# Side-chain recognition between a minibinder and Mobile mystery protein A

The binder covers a largely helical surface of Mobile mystery protein A from a Chitinophagaceae bacterium. This surface mixes charged and polar side chains with nonpolar patches, and includes a loop whose backbone is open to hydrogen bonding.

Target sequence: MVNKKQRLILEQVSRNLATFQQGAYTPFPSEGWVRTIRKAINMSLAQLARRLQKKPPTVNDFEKREQAGTITLQSLREIAEAMDMKLVYAIVPKSGTLDEMVNEKVALKAQEIVNRTSTTMALEDQENTKARLLDAFAEKKIELKNEMPKFLWD

Starting minibinder, 92 residues: MSLSDLSPEERRRLAEVLRRYIEEHVRRGLIPPEEADPARVFGRFTPDRTAYFLFKAFEPGQDFEKARRLARALAREGLGEAFAEVLEEYFQ

In silico complex, binder last:
């Protein structure tokens, strides 16, 4: 059965994420983005604190929490807006596209299933068995890609 | 287990698919050209992706579990350097 809705969602999300994929290769600055940007535009800690209606030590703590990865998304958004900026983020595959990640998982699972089945049928025939396995693998890949079953992620 | 367990033909096929991966992903704008260093690119591979590329280097119908075992071993030893060495062997 073809899961048309799931495939359409994957295709759309994969396209949207692709625009962020190069960002996975941009190094996170050691001081964090807030401090780096603030210094780049020559905004003082006190000036940013006033824009946030906070005290300078509080803003310094925000910058340190960004460096440590413990800052909330809400705080990052508020800081970005205080600097007349917009927080943009994404969660992307470590490499390649989302569709490629799914296709690779489908191929690996299809091979697992075909190998398990061939072991049960095994040792009856020689070259014909190899050809049948290739066909079964290709068919199983199509089946799993069309179905996109949750067990791909087990 | 290590990449030395691969036959020369398997190593050549692995190098080819790894080269094409970098070239295609740079061409498609998915990897910035200035970040296309093989060791860095391949260091981002997950064990599943590693197994997938090893499997593609094998003959069709070959030992899938061999690819998985090797992928896990490479993840412990520094995957990017190992794959980069294979690429250099055939394309530098």
């Amino acid at each position: 059965m073809v899961n048309k809705k799931q495939r359409l969602i994957l295709e759309q999300v994969s396209r949207n994420l692709a625009t962020f994929q190069q960002g996975a290769y941009t190094p996170f600055p050691s001081e964090g983005w807030v401090r780096t940007i603030r210094k780049a535009i020559n905004m003082s800690l006190a000036q940013l604190a006033r824009r946030l209606q906070k005290k300078p030590p509080t803003v310094n703590d925000f910058e340190k929490r960004e460096q440590a990865g413990t800052i909330t998304l809400q705080s990052l958004r508020e800081i970005a807006e205080a600097m007349d900026m917009k927080l943009v983020y994404a969660i992307v595959p470590k490499s390649g596209t989302l569709d490629e990640m799914v296709n690779e998982k489908v191929a690996l699972k299809a091979q697992e299933i075909v190998n398990r089945t061939s072991t049960t049928m095994a040792l009856e025939d020689q070259e014909n068995t190899k050809a049948r396995l290739l066909d079964a693998f290709a068919e199983k890949k199509i089946e799993l890609k069309n179905e996109m079953p949750k067990f791909l992620w087990d | 287990m290590s990449l030395s367990d691969l036959s020369p033909e398997e190593r050549r096929r692995l190098a080819e698919v790894l080269r094409r991966y970098i070239e295609e992903h740079v061409r498609r704008g998915l990897i910035p050209p200035e970040e296309a260093d093989p060791a860095r690119v391949f260091g981002r591979f997950t064990p599943d992706r590693t197994a997938y590329f090893l499997f593609k280097a094998f003959e069709p119908g070959q030992d899938f579990e061999k690819a998985r075992r090797l992928a896990r071993a490479l993840a412990r030893e520094g995957l990017g350097e190992a794959f980069a060495e294979v690429l250099e062997e055939y394309f530098q």

At the start, binder helix 1 meets target G96 and E100, and the loop after it lies against target Q21, Q22 and Y25. Binder helix 3 follows the target helix from E104 to Q111 and reaches target F137. All structures and binding effects described here are predicted by computation, not measured. Each variant is made from the current lead, the best design so far, and compared with it.

## R44S/R68Y

R44S/R68Y gives a predicted loss relative to the starting design. Binder R44, in helix 2, hydrogen-bonds to the backbone of target A24 and rests against target Y25, while binder R68 in helix 4 only grazes target L108 and E112. Serine is probably too short to replace R44, but the variant cannot be placed reliably on the target, so its contacts are unknown.

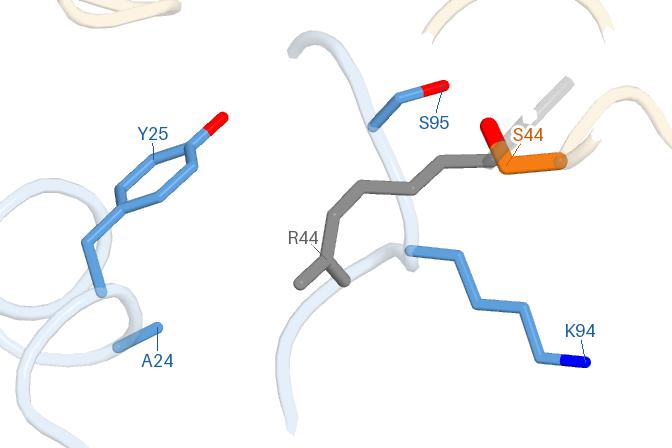
R44S, with the old side chain in gray, the new one in orange, and target A24, Y25, K94 and S95 in blue. Only one of the repeated predictions is pictured each time, with dashes for its possible hydrogen bonds; a bond that most other predictions lack is treated as absent in the text.

## R28D/F64K

With R28D/F64K, the modelled interaction gets weaker. Binder R28 in helix 1 forms a salt bridge with target E100, and binder F64 in helix 4 lies against target Q111. No dependable arrangement emerges for the variant. Aspartate may repel E100, and lysine puts a charge in place of a nonpolar ring.

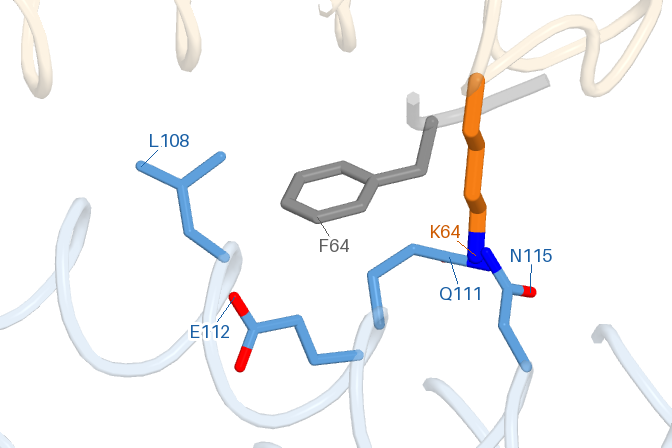
F64K laid onto the earlier design's pose, near target L108, Q111, E112 and N115.

## I31L/F55Y

I31L/F55Y is predicted to be harmful. Binder loop residue I31 touches target Y25, and F55 in binder helix 3 meets target Q111 and F137. Both substitutions are conservative, one moving a branch and the other adding a hydroxyl, yet the binder's placement becomes uncertain. One or both sites may be sensitive to shape.

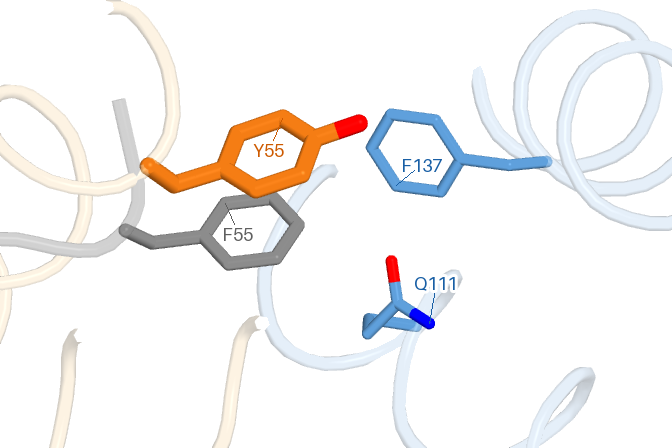
F55Y beside target Q111 and F137.

## R49K/G61V

R49K/G61V brings a large predicted gain and becomes the current lead. In binder helix 3, K49 keeps the arginine's salt bridge to target E104 and its packing against target S95 and E104, but gives up the hydrogen bonds to S95. Binder loop position 61 trades a faint contact with target L134 for one with target K130, and binder Q62 replaces P60 against L134.

Valine may restrict a loop that glycine leaves flexible. The contacts alone do not explain so large a gain, however, and neither substitution is tested singly.

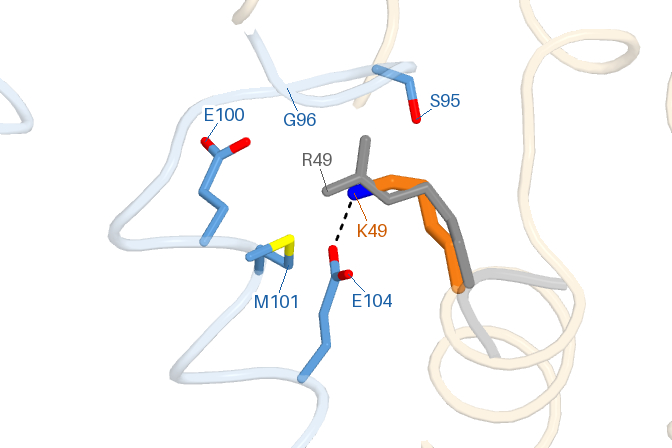
R49K with target S95, G96, E100, M101 and E104.

## Y52R/F64S

The modelled interaction becomes much weaker with Y52R/F64S. In the current lead, Y52 of binder helix 3 covers target E104 and A107, and binder F64 meets target Q111. Arginine could in principle pair with E104, but no reliable complex supports this. Removing two aromatic rings probably costs packing surface.

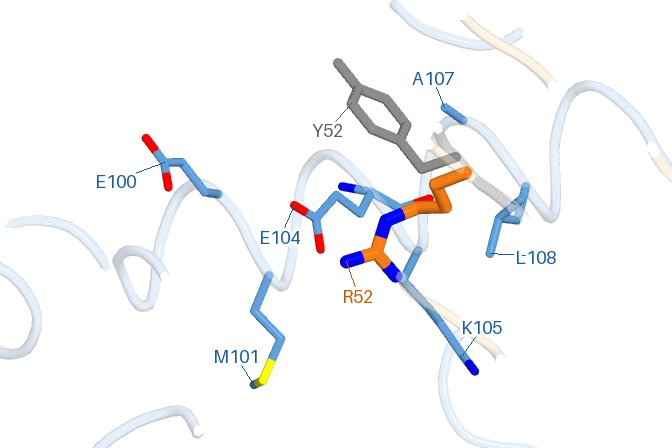
Y52R overlaid on the earlier design's pose, near target E104, K105, A107 and L108.

## G29S/F45Y

G29S/F45Y, affecting two binder loops, produces a large predicted loss. Binder G29 hydrogen-bonds through its backbone to target Q22, whereas binder F45 only brushes target S95. The new contacts are unresolved. Glycine allows backbone turns that other residues resist, so serine may distort its loop, though the added tyrosine hydroxyl could also contribute.

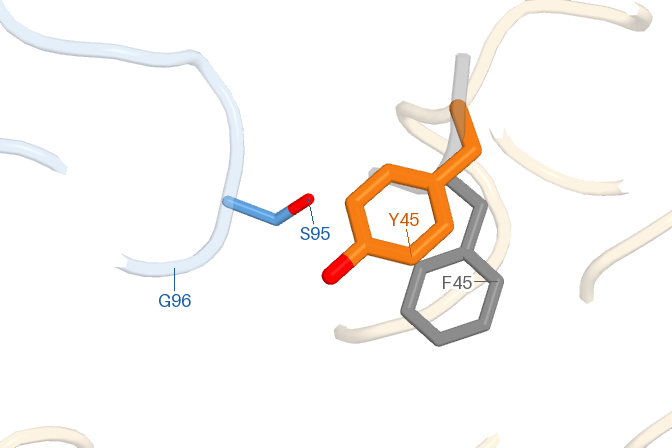
F45Y placed on the earlier design's pose, beside target S95 and G96.

## H25N/F45D

H25N/F45D is predicted to be very harmful. H25 in binder helix 1 lies against target E100 and hydrogen-bonds to it, and the shorter asparagine may not reach. Aspartate at binder position 45 replaces a ring that has little target contact but might support the binder's own fold. The variant's placement is too uncertain to check either idea.

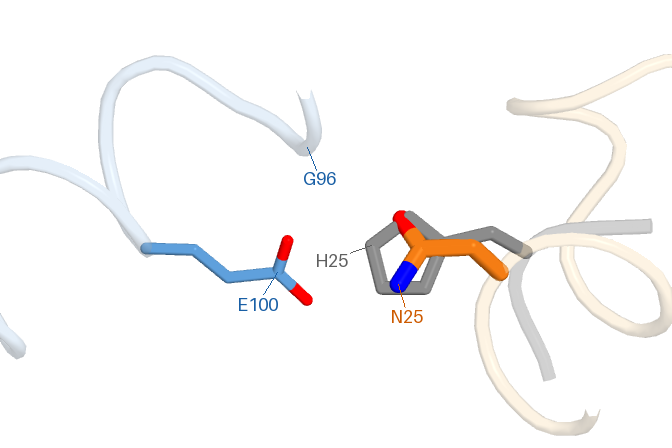
H25N near target G96 and E100.

## G29A/P32V

A large predicted loss follows from G29A/P32V. Both positions lie in the loop after binder helix 1, where G29 bonds to target Q22 and P32 sits against target Q22 and Y25. The variant finds no convincing fit. Since glycine and proline both have distinctive backbone geometry, replacing them plausibly reshapes the loop.

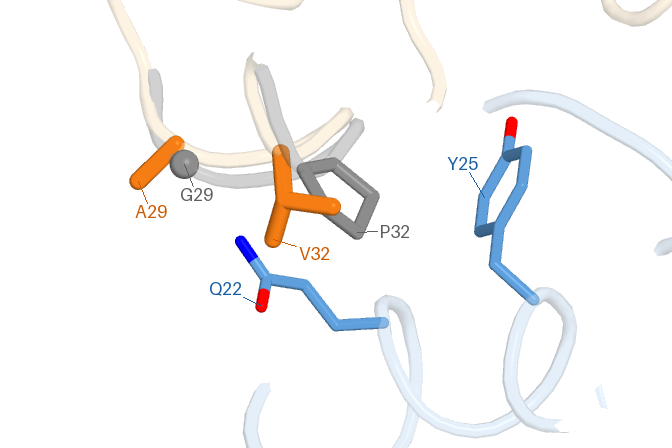
G29A and P32V laid onto the earlier design's pose, with target Q22 and Y25.

## P32V/V61A

P32V/V61A makes the modelled interaction much weaker. The binder keeps G29 this time, but again loses the proline ring beside target Q22 and Y25, and has a smaller side chain near target K130. Either loop might become looser. Without a trustworthy complex, their contributions remain unclear.

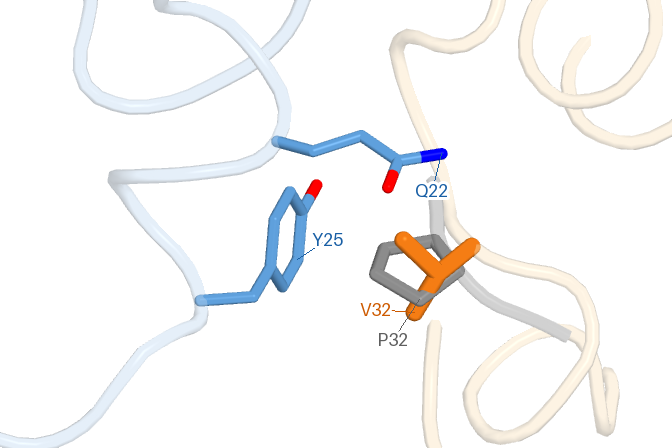
P32V overlaid on the earlier design's pose, next to target Q22 and Y25.

## Y21S/P32L

For Y21S/P32L, the predicted loss is large. Y21 in binder helix 1 hydrogen-bonds to the backbone of target G96. Serine also has a hydroxyl, but probably lacks the reach. Leucine at binder position 32 stays nonpolar while giving up proline's constraint. How this variant would sit on the target is unresolved.

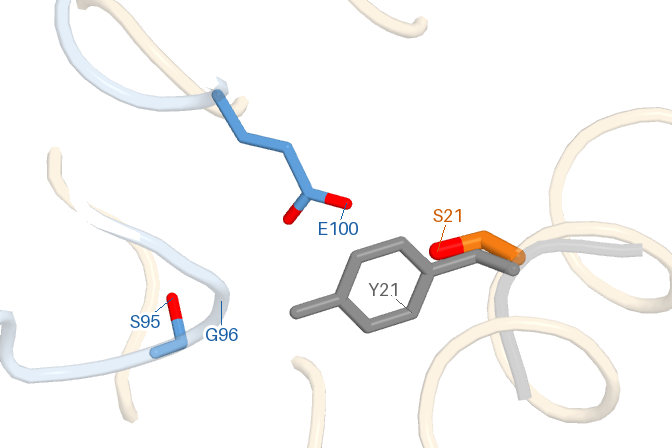
Y21S placed on the earlier design's pose, with target S95, G96 and E100.

## Y21H/D48E

Y21H/D48E is predicted to be strongly harmful. Binder H21 makes no lasting target contact, so the bond to target G96 disappears. In binder helix 3, E48 preserves the aspartate's salt bridge with target K105 and its contact with target L108. The missing tyrosine bond is the more evident explanation, although a cost from the longer acid cannot be excluded.

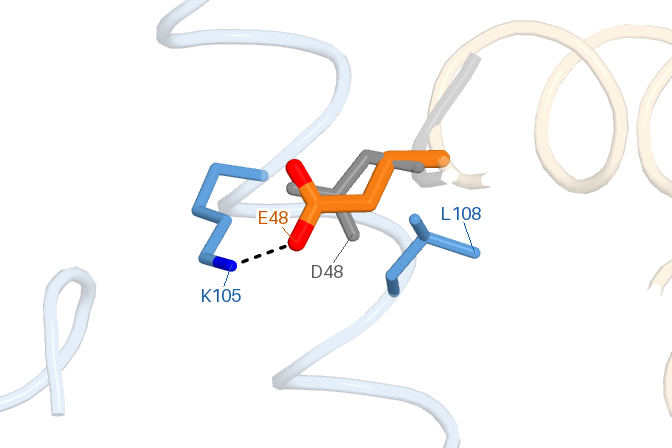
D48E beside target K105 and L108.

## F45L/Q62H

With F45L/Q62H, the modelled interaction weakens greatly. Binder F45 is only marginally in touch with target S95, while binder loop residue Q62 rests on target L134. Histidine may fit there less well than flexible glutamine, or leucine may fail to fill the phenylalanine's space. The variant has no dependable placement to distinguish these possibilities.

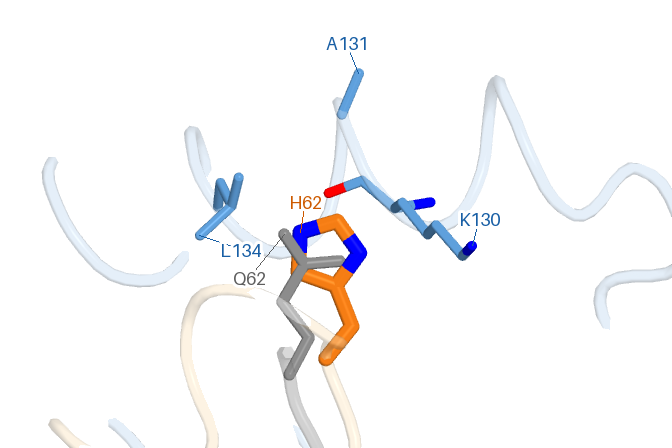
Q62H near target K130, A131 and L134.

## L30V/K49R

L30V/K49R gives a large predicted loss. Binder R49 recovers its hydrogen bonds to target S95 and keeps the salt bridge with target E104. At binder loop position 30, the shorter valine retains target T97 but touches G96 instead of Q21. Binder Y21 also loses its bond to the G96 backbone.

Restoring hydrogen bonds at one position thus need not improve the whole interface. The result fits a preference for lysine at 49, but could also stem from L30V.

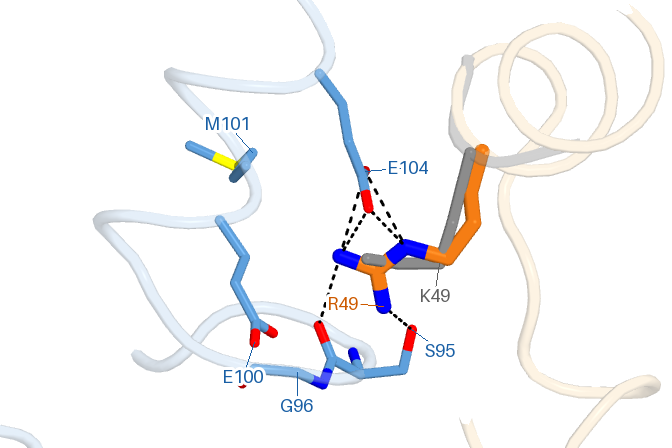
K49R with target S95, G96, E100, M101 and E104.

## Y52K/V61A

Y52K/V61A is predicted to do considerable harm. Binder Y52 offers a broad ring to target E104 and A107, which a slender, charged lysine probably cannot imitate. This echoes the variant containing Y52R, including its uncertain placement, although trimming binder V61 may share the blame.

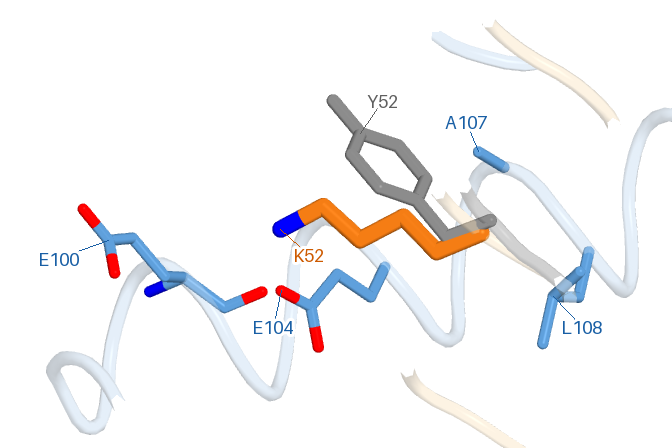
Y52K laid onto the earlier design's pose, near target E100, E104, A107 and L108.

## E35K/A51V

With E35K/A51V, the modelled interaction gets stronger, and both substitutions join R49K/G61V in the current lead. Binder loop residue 35 still lies against target Y25, and residue 51 in binder helix 3 still meets target L108. Binder F64 gains contact with target E112, while binder Q62 leaves target L134.

Valine may cover the nonpolar L108 more fully than alanine, and lysine may suit the aromatic Y25 better than glutamate does. Their separate effects are unknown.

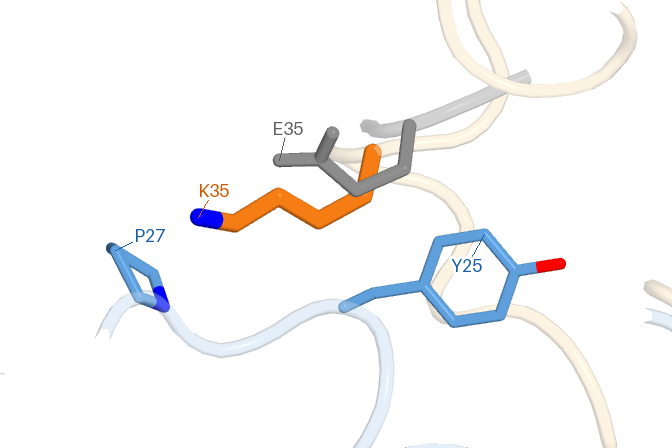
E35K beside target Y25 and P27.

## R19A/F64L

R19A/F64L is predicted to be helpful and is carried into the current lead. Position 19 in binder helix 1 has no persistent target contact before or after. Binder L64 retains the phenylalanine's contacts with target Q111 and E112. Nearby, binder F55 shifts from target L108 to F137, and binder Q62 hydrogen-bonds to target Q111 and returns to target L134.

The smaller leucine may let its neighbors settle, while alanine may favor the binder's helix.

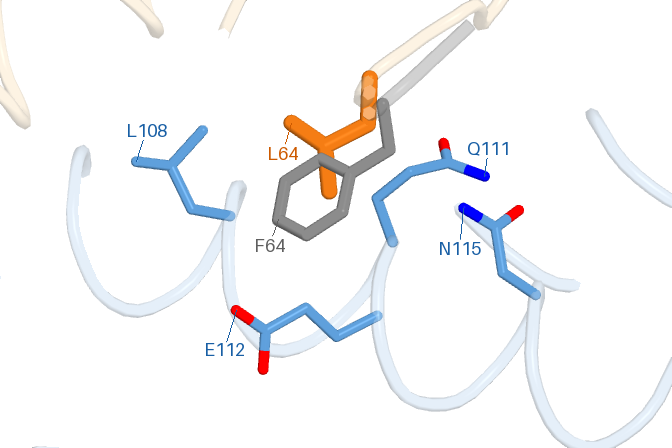
F64L with target L108, Q111, E112 and N115.

## P32Y/K49D

P32Y/K49D results in a large predicted loss. Binder K49 pairs with target E104, so aspartate would bring like charges together. Tyrosine also replaces the compact binder P32 beside target Q22 and Y25. Either change could explain why the variant lacks a well-defined position on the target.

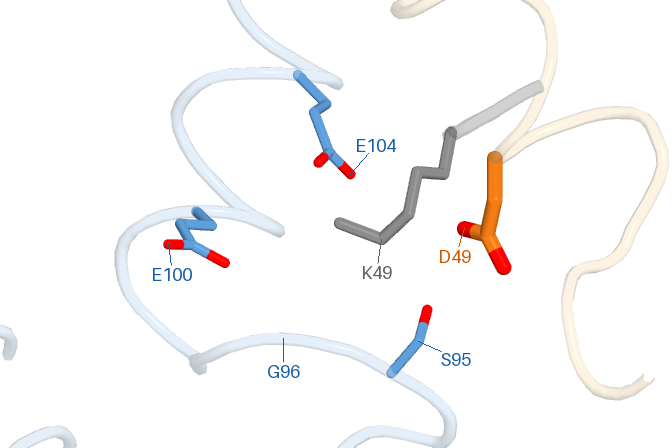
K49D overlaid on the earlier design's pose, with target S95, G96, E100 and E104.

## K35Y/K49Y

The modelled interaction is far weaker with K35Y/K49Y. Binder K35 lies against target Y25, and binder K49 supplies a countercharge to target E104. A neutral tyrosine at 49 cannot keep that salt bridge. Tyrosine at 35 might stack with Y25, but the complex is too uncertain to show this.

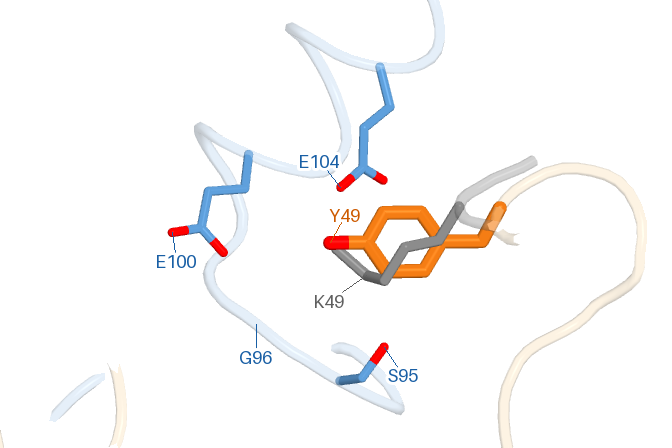
K49Y placed on the earlier design's pose, near target S95, G96, E100 and E104.

## The resulting design and the target's preferences

The best design overall is the lead reached with R19A/F64L. It carries R19A/E35K/R49K/A51V/G61V/F64L, shows a large predicted gain over the start, and has a confidently modelled interface.

Final sequence: MSLSDLSPEERRRLAEVLARYIEEHVRRGLIPPEKADPARVFGRFTPDKTVYFLFKAFEPVQDLEKARRLARALAREGLGEAFAEVLEEYFQ

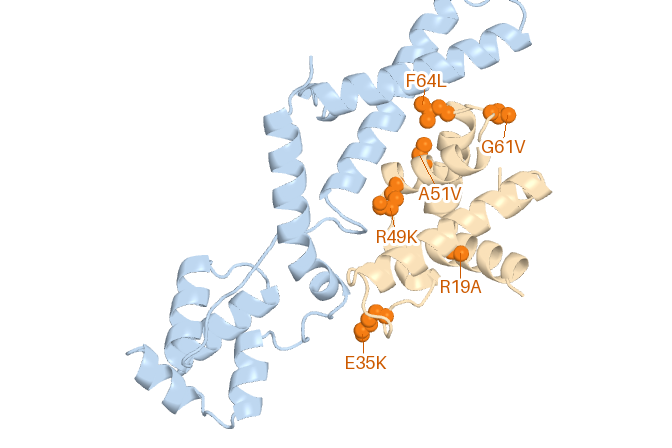
The whole final complex, with the target in pale blue, the binder in pale orange, and side chains that differ from the start as orange spheres.

The predictions favor complementary charges along the target helix: binder R28 opposite target E100, K49 opposite E104, D48 opposite K105 and R68 opposite E112. Alongside these pairs they favor nonpolar or aromatic side chains, with binder V51 on target L108, Y52 on E104 and A107, F55 on Q111 and F137, and L64 on Q111 and E112.

They also favor polar groups with enough reach. Binder Y21 bonds to the backbone of target G96, H25 to target E100, R44 to the backbones of target A24 and K94, and Q62 to target Q111 and the L134 backbone. Around target Q21, Q22 and Y25, the preferred binder loop keeps G29, L30, I31 and P32, with lysine at 35.

Because the substitutions come in pairs, advice on any single binder position is an inference. The predictions argue against acids at 28 or 49, basic residues in place of Y52, shorter side chains at 21, and replacement of G29, P32 or F45. They favor keeping the charge pairs and loop geometry while adjusting side-chain size around existing contacts.